The target is a DUF192 domain-containing protein from Xanthomonadales.

Target sequence: MRPGSIRREGAPPIPRAWAADRWWSRLRGLLARPPLAADGSEALLIRPCASVHTVGMAYPLDLVFLDREGRVLEWREQVAPWRAAACRGAAATVELHGGALARLRPCAGERWRWEPAAVAGKGGTA

Starting minibinder sequence: EVIPLPLSAEEEDRLAEREAREFYRENPRAARRHARAARRRRAAGASPAEDFDRSQSDFEMDMMYDMALARGGPAGARWLLRIMRRLYHPA

Every structure and outcome described here was predicted by a computer model, and none was measured at the bench.

## Step 1: Val2Leu

Val2, in the binder's N-terminal loop, rested against the target's Pro34. Lengthening it to leucine was expected to help greatly, and this variant became the parent, the design on which further changes were made.

Leu2 kept that contact and also reached the target's Ala32 and Arg33. Nearby, the backbone of binder Pro4 gained a hydrogen bond to target Arg33, and binder Pro6 met target Met1. The extra carbon probably let the two loops fit together more closely.

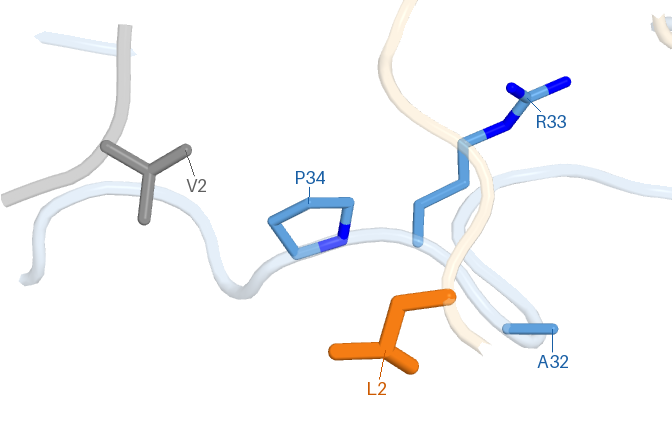
Val2Leu beside target Ala32, Arg33 and Pro34, with the old binder laid onto the new pose; close-ups show the old side chain in gray, the new one in orange and target residues in blue. Throughout, dashed lines are the polar contacts of just the one model drawn; some don't hold up in repeat predictions, and the text doesn't count them.

## Step 2: Glu1Arg

The binder's first residue, Glu1, only brushed the target's Ala32. Reversing its charge with arginine was expected to hurt, so the parent was kept.

Arg1 found no lasting partner. This face of the target carries several arginines, which might make a positive charge less welcome at the binder's tip, though no direct clash appeared.

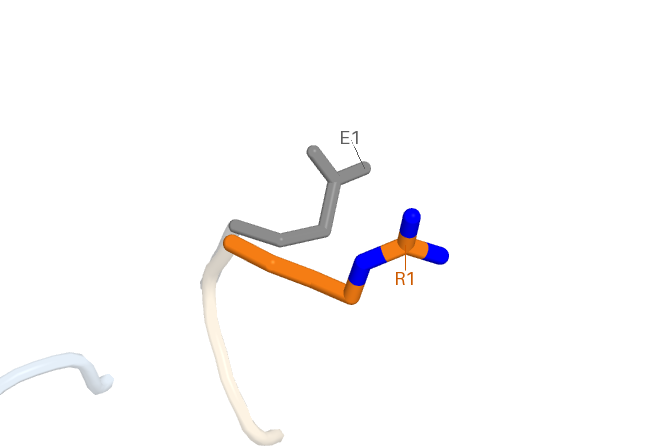
Glu1Arg, with no target residue near enough to be drawn.

## Step 3: Ile3Trp

Binder Ile3 held the target through its backbone, with hydrogen bonds to Arg33 and to the backbone of Ala32. Tryptophan here was expected to hurt badly and was dropped.

Trp3 lay against target Arg28 and Arg33, but both hydrogen bonds disappeared. Aromatic rings often pair well with arginine, yet making room for this one may have pulled the main chain out of line. A side chain can matter even where the backbone makes the contacts.

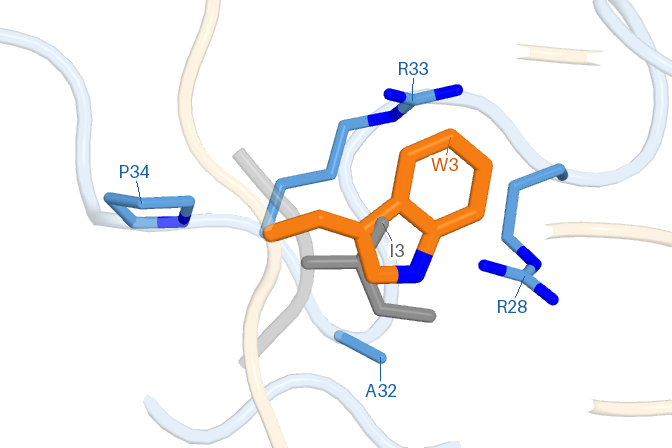
Ile3Trp among target Arg28, Ala32, Arg33 and Pro34.

## Step 4: Glu1Phe

Binder Glu1, with its faint contact to target Ala32, was next replaced by phenylalanine. The change was expected to hurt a great deal, and the parent stood.

The ring made no more of Ala32 than glutamate had, and binder Glu12 lost a hydrogen bond to target Ser25. A hydrophobic group generally pays off when it is buried, and this one apparently had nowhere to go.

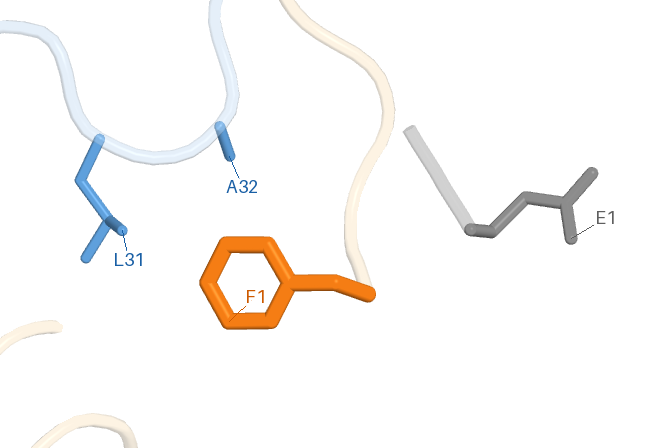
Glu1Phe near target Leu31 and Ala32, with the old binder laid onto the new pose.

## Step 5: Glu1Val

Valine put a smaller, branched hydrophobic group where binder Glu1 grazed target Ala32. It too was expected to hurt severely, and glutamate stayed.

Val1 hardly reached Ala32, while the rest of the loop rearranged its contacts. All three replacements removed a negative charge, and the two hydrophobic ones fared worst. That suggests a preference for a polar, ideally acidic, residue, although the direct contacts do not explain it.

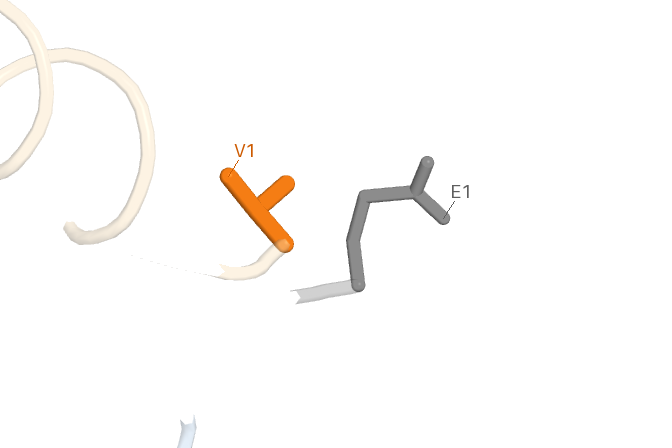
Glu1Val, with no target residue within drawing distance.

## Step 6: Gln56Phe

Gln56, in the binder's third helix, lay against the target's Trp24. A phenylalanine in its place was expected to hurt and was not kept.

Phe56 touched the same tryptophan and found no further partner, while binder Glu12 lost a salt bridge to target Arg22. Binder Glu12, Ala16 and Phe52 also bordered Trp24, so another ring may have disturbed a site that was already well filled.

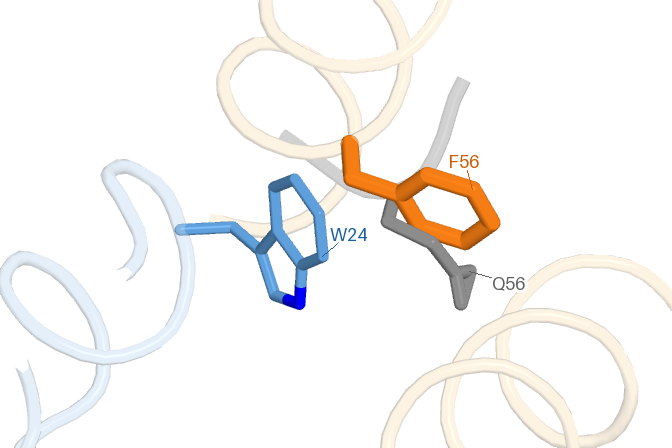
Gln56Phe next to target Trp24.

## Step 7: Leu5Pro

Leu5, in the binder's N-terminal loop, sat against target Trp18 and Arg33. Exchanging it for proline was expected to hurt heavily, leaving the parent in place.

The variant could not be placed on the target with any certainty, so there were no new contacts to read. Proline has less reach than leucine, restricts the backbone and lacks an amide hydrogen. Any of these could have unsettled the loop.

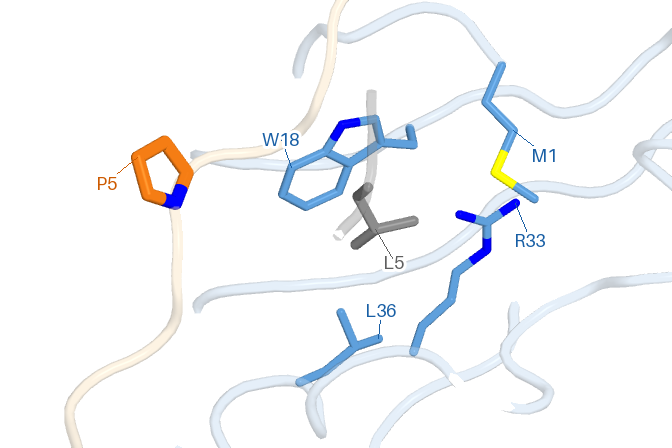
Leu5Pro laid onto the earlier design's pose, with target Met1, Trp18, Arg33 and Leu36.

## Step 8: Pro6Leu

Binder Pro6 touched target Met1, and its backbone formed a hydrogen bond to target Trp18. With leucine substituted, the change was expected to hurt, and it was set aside.

Leu6 leaned on Trp18, but the hydrogen bond and the Met1 contact were gone. Binder Glu12 also traded its links to target Arg22 and Ser25 for a salt bridge to Arg33. The bulkier side chain perhaps shifted the loop where it leads into the first helix.

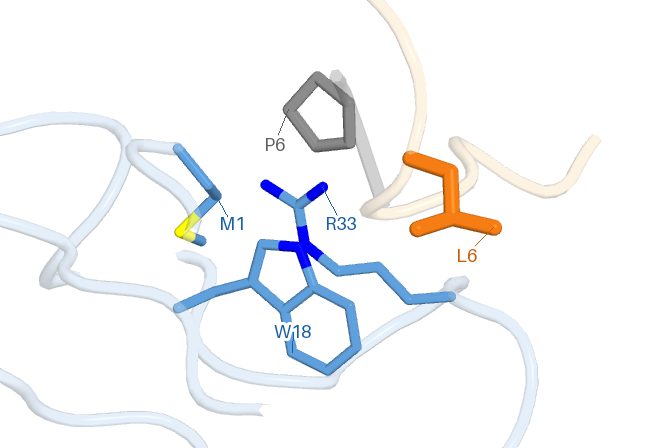
Pro6Leu with target Met1, Trp18 and Arg33.

## Step 9: Tyr88Phe

Tyr88, in the binder's fourth helix, contacted Trp23 and Leu27 on a target helix. Phenylalanine removes only its hydroxyl group. Even so, the change was expected to hurt, and tyrosine was retained.

Phe88 held on to Trp23 but lost Leu27. No hydrogen bond to the target had been seen for the hydroxyl, so it may have served by adding reach or orienting the ring.

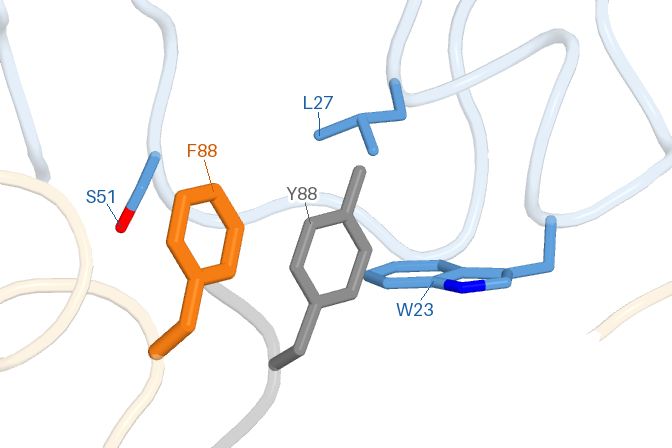
Tyr88Phe with target Trp23, Leu27 and Ser51.

## Step 10: Tyr88Trp

The same binder tyrosine, spanning target Trp23 and Leu27, was then enlarged to tryptophan. This was expected to hurt substantially, and the parent carried on.

Trp88 likewise touched only Trp23. Since both a smaller and a larger aromatic residue lost Leu27, the site seemed to depend on tyrosine's particular shape.

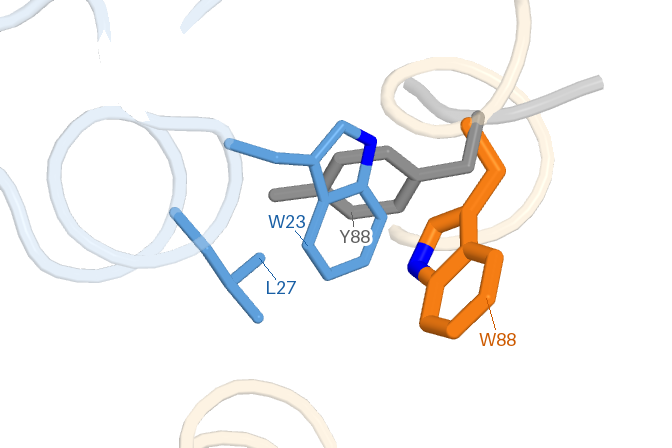
Tyr88Trp beside target Trp23 and Leu27.

## Step 11: Met61Arg

Met61, in the binder's third helix, made a hydrophobic contact with target Leu27. Arginine at this position was expected to hurt greatly and went no further.

Arg61 only skimmed target Trp23 and Leu27, and binder Met84 lost touch with target His53. A charged group is costly to strip of water, and this nonpolar patch probably offered nothing in return.

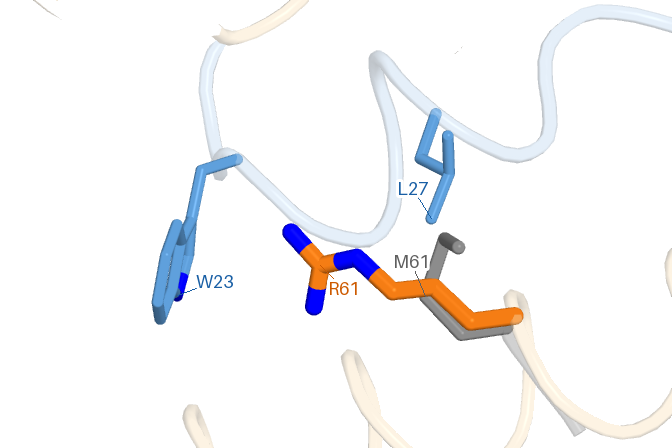
Met61Arg facing target Trp23 and Leu27.

## Step 12: Met63Arg

Two residues along the helix, binder Met63 lay against target Arg28. Here the change to arginine was expected to help, and it joined Val2Leu in a new parent.

Arg63 sat close to Arg28, a pairing of like charges that does not explain the gain. Elsewhere, binder Ile3 met target Arg28, binder Leu5 met target Met1, and binder Glu12 formed a salt bridge with target Arg33, while the Pro4 and Pro6 contacts from step 1 were lost. The benefit may have been indirect, but several of these shifts had also appeared in variants that fared poorly.

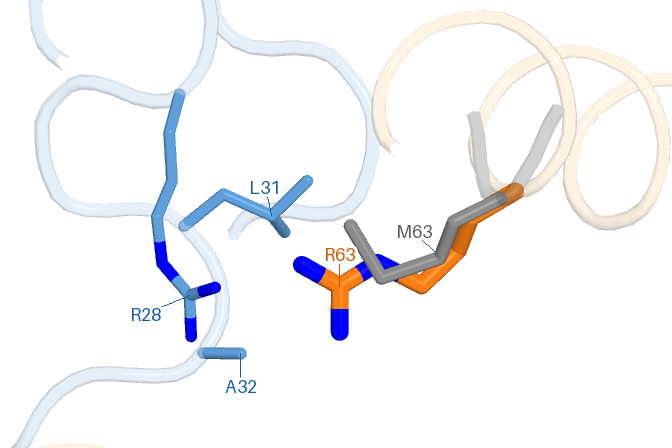
Met63Arg near target Arg28, Leu31 and Ala32.

## Step 13: Ile3Phe

In the new parent, binder Ile3 touched target Arg28 and shared a backbone hydrogen bond with target Ala32. Phenylalanine was expected to make little difference, so isoleucine remained.

Phe3 preserved both interactions and added contact with target Arg33. Tryptophan, in the earlier parent, had broken the bond to Ala32. Together the results suggest that keeping the backbones paired mattered more than adding side-chain surface.

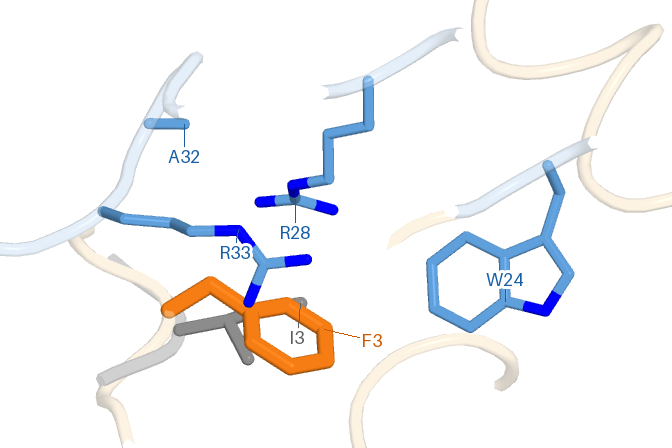
Ile3Phe with target Trp24, Arg28, Ala32 and Arg33.

## Step 14: Leu87Tyr

Leu87, in the binder's fourth helix, covered the target's strand residues Ser51, His53 and Ala84, and its backbone hydrogen-bonded to Ser51. Tyrosine was expected neither to help nor to hurt, and was not adopted.

Tyr87 kept the interactions with Ser51 and Ala84 but exchanged His53 for target Ala86. Its binder neighbor Tyr88 gained hydrogen bonds to the backbones of target Ser51 and Val52 while losing Leu27. The gains and losses plausibly canceled.

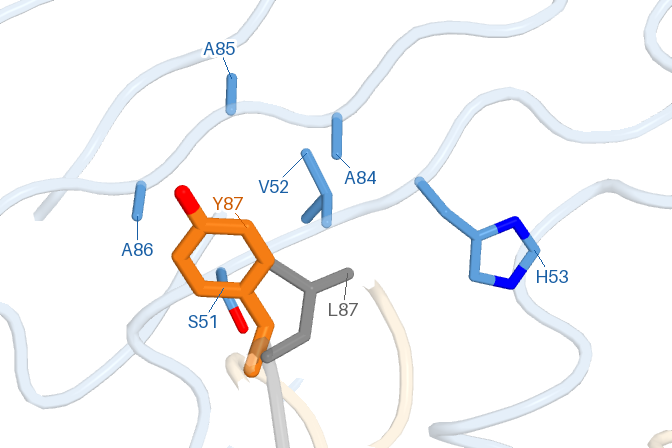
Leu87Tyr with target Ser51, Val52, His53, Ala84, Ala85 and Ala86.

## Step 15: Asp13Arg

Asp13, in the binder's first helix, formed a salt bridge with target Arg22. Switching it to arginine was expected to hurt, and the aspartate stayed.

Arg13 had no stable contact with the target, and binder Asp53 lost its hydrogen bonds to the backbones of target Trp23 and Trp24. The likely cause was that an attraction to Arg22 had become a repulsion.

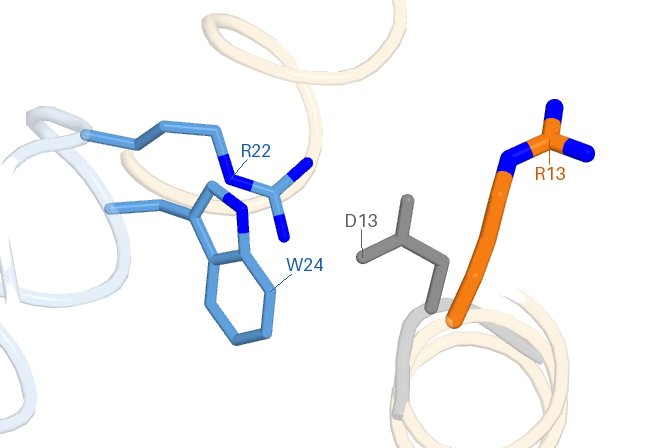
Asp13Arg near target Arg22 and Trp24.

## Step 16: Ala16Phe

One helical turn on, the methyl group of binder Ala16 sat against target Trp24. Enlarging it to phenylalanine was expected to hurt severely, so the parent was unchanged.

Despite its size, Phe16 made no consistent contact with the target, and binder Asp53 lost its hold on target Trp23. There was probably room for little more than a methyl group. An alanine at an interface can mark a place where two surfaces already meet closely.

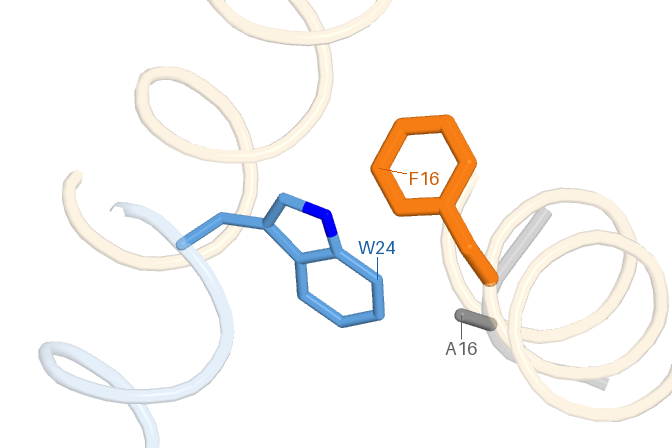
Ala16Phe beside target Trp24.

## Step 17: Trp79Phe

Trp79, in the binder's fourth helix, bridged the target's loop residues Val55 and Trp82. Trimming it to phenylalanine was expected to hurt, and the change was discarded.

Phe79 lost Val55 and made only glancing contact with Trp82. A single ring was presumably too small to span both.

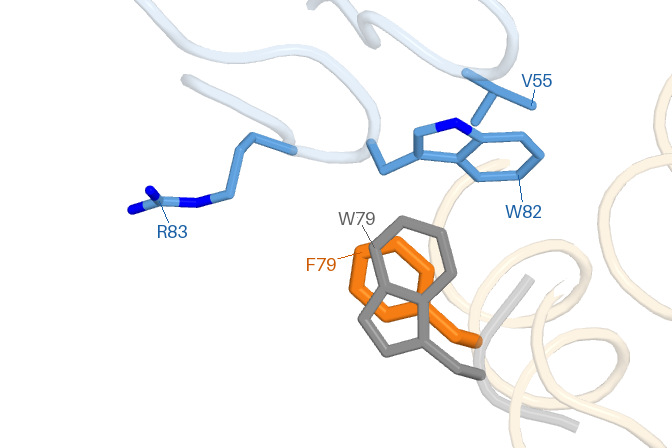
Trp79Phe with target Val55, Trp82 and Arg83.

## Step 18: Pro6Gly

In this parent, binder Pro6 made only light contact with target Trp18. Replacing it with glycine was expected to help, and the change was carried forward.

Gly6 touched Trp18 just as lightly, but the backbone of binder Ile3 regained its hydrogen bond to target Arg33. Leucine had also removed the proline ring, in the earlier parent, without benefit. Glycine's small size or unusual backbone freedom may therefore have been what let the loop settle.

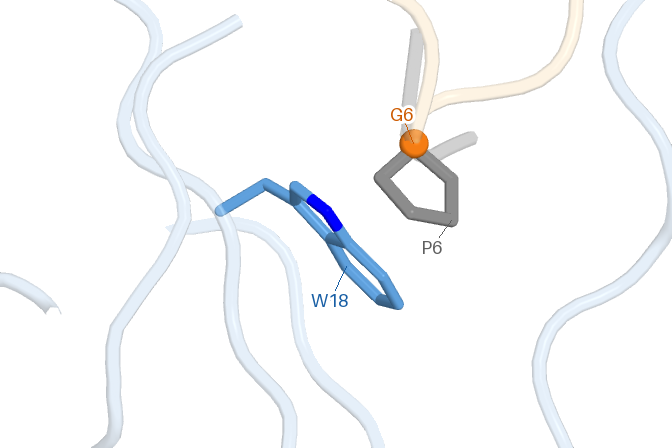
Pro6Gly next to target Trp18.

## The resulting design

The best design of the series carried Val2Leu + Met63Arg + Pro6Gly. Together these changes were expected to help greatly relative to the start, and the interface was predicted with confidence.

Final sequence: ELIPLGLSAEEEDRLAEREAREFYRENPRAARRHARAARRRRAAGASPAEDFDRSQSDFEMDRMYDMALARGGPAGARWLLRIMRRLYHPA

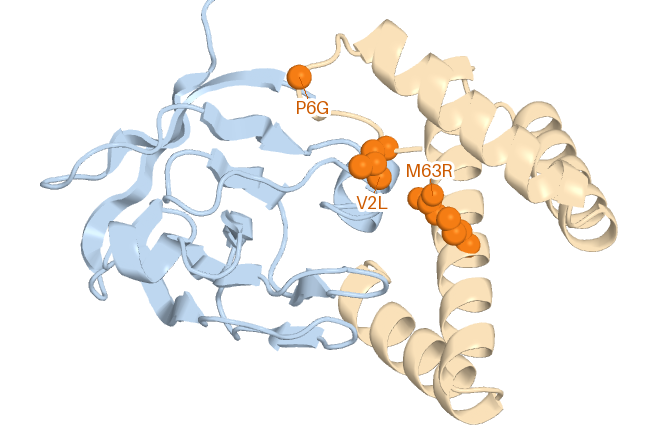
The whole final complex, with the target in pale blue, the binder in pale orange and the side chains that differ from the start as orange spheres.

## What this target wants from a binder

Along the target's loop from Ala32 to Pro34, the predictions favored leucine at binder positions 2 and 5, and isoleucine or phenylalanine at 3 with its backbone paired to Ala32. They preferred glutamate at position 1 and glycine at 6.

Around the target's Trp23, Trp24 and Leu27, they favored a close fit from the binder: a small alanine at 16, glutamine at 56, hydrophobic methionine at 61 and tyrosine at 88. Binder Trp79 supplied the broad ring that reached target Val55 and Trp82, while position 87 accepted leucine or tyrosine.

The target's arginines were met by binder acids, Arg22 by Asp13, Arg33 by Glu12, and Arg28 by Glu19 and Glu60, though only Asp13 was varied. Arginine was favored at binder position 63 for reasons that remained unclear.

The predictions argued against arginine at binder positions 1, 13 and 61, hydrophobic residues at 1, tryptophan at 3, proline at 5, leucine at 6, phenylalanine at 16, 56 or 79, and either alternative ring at 88.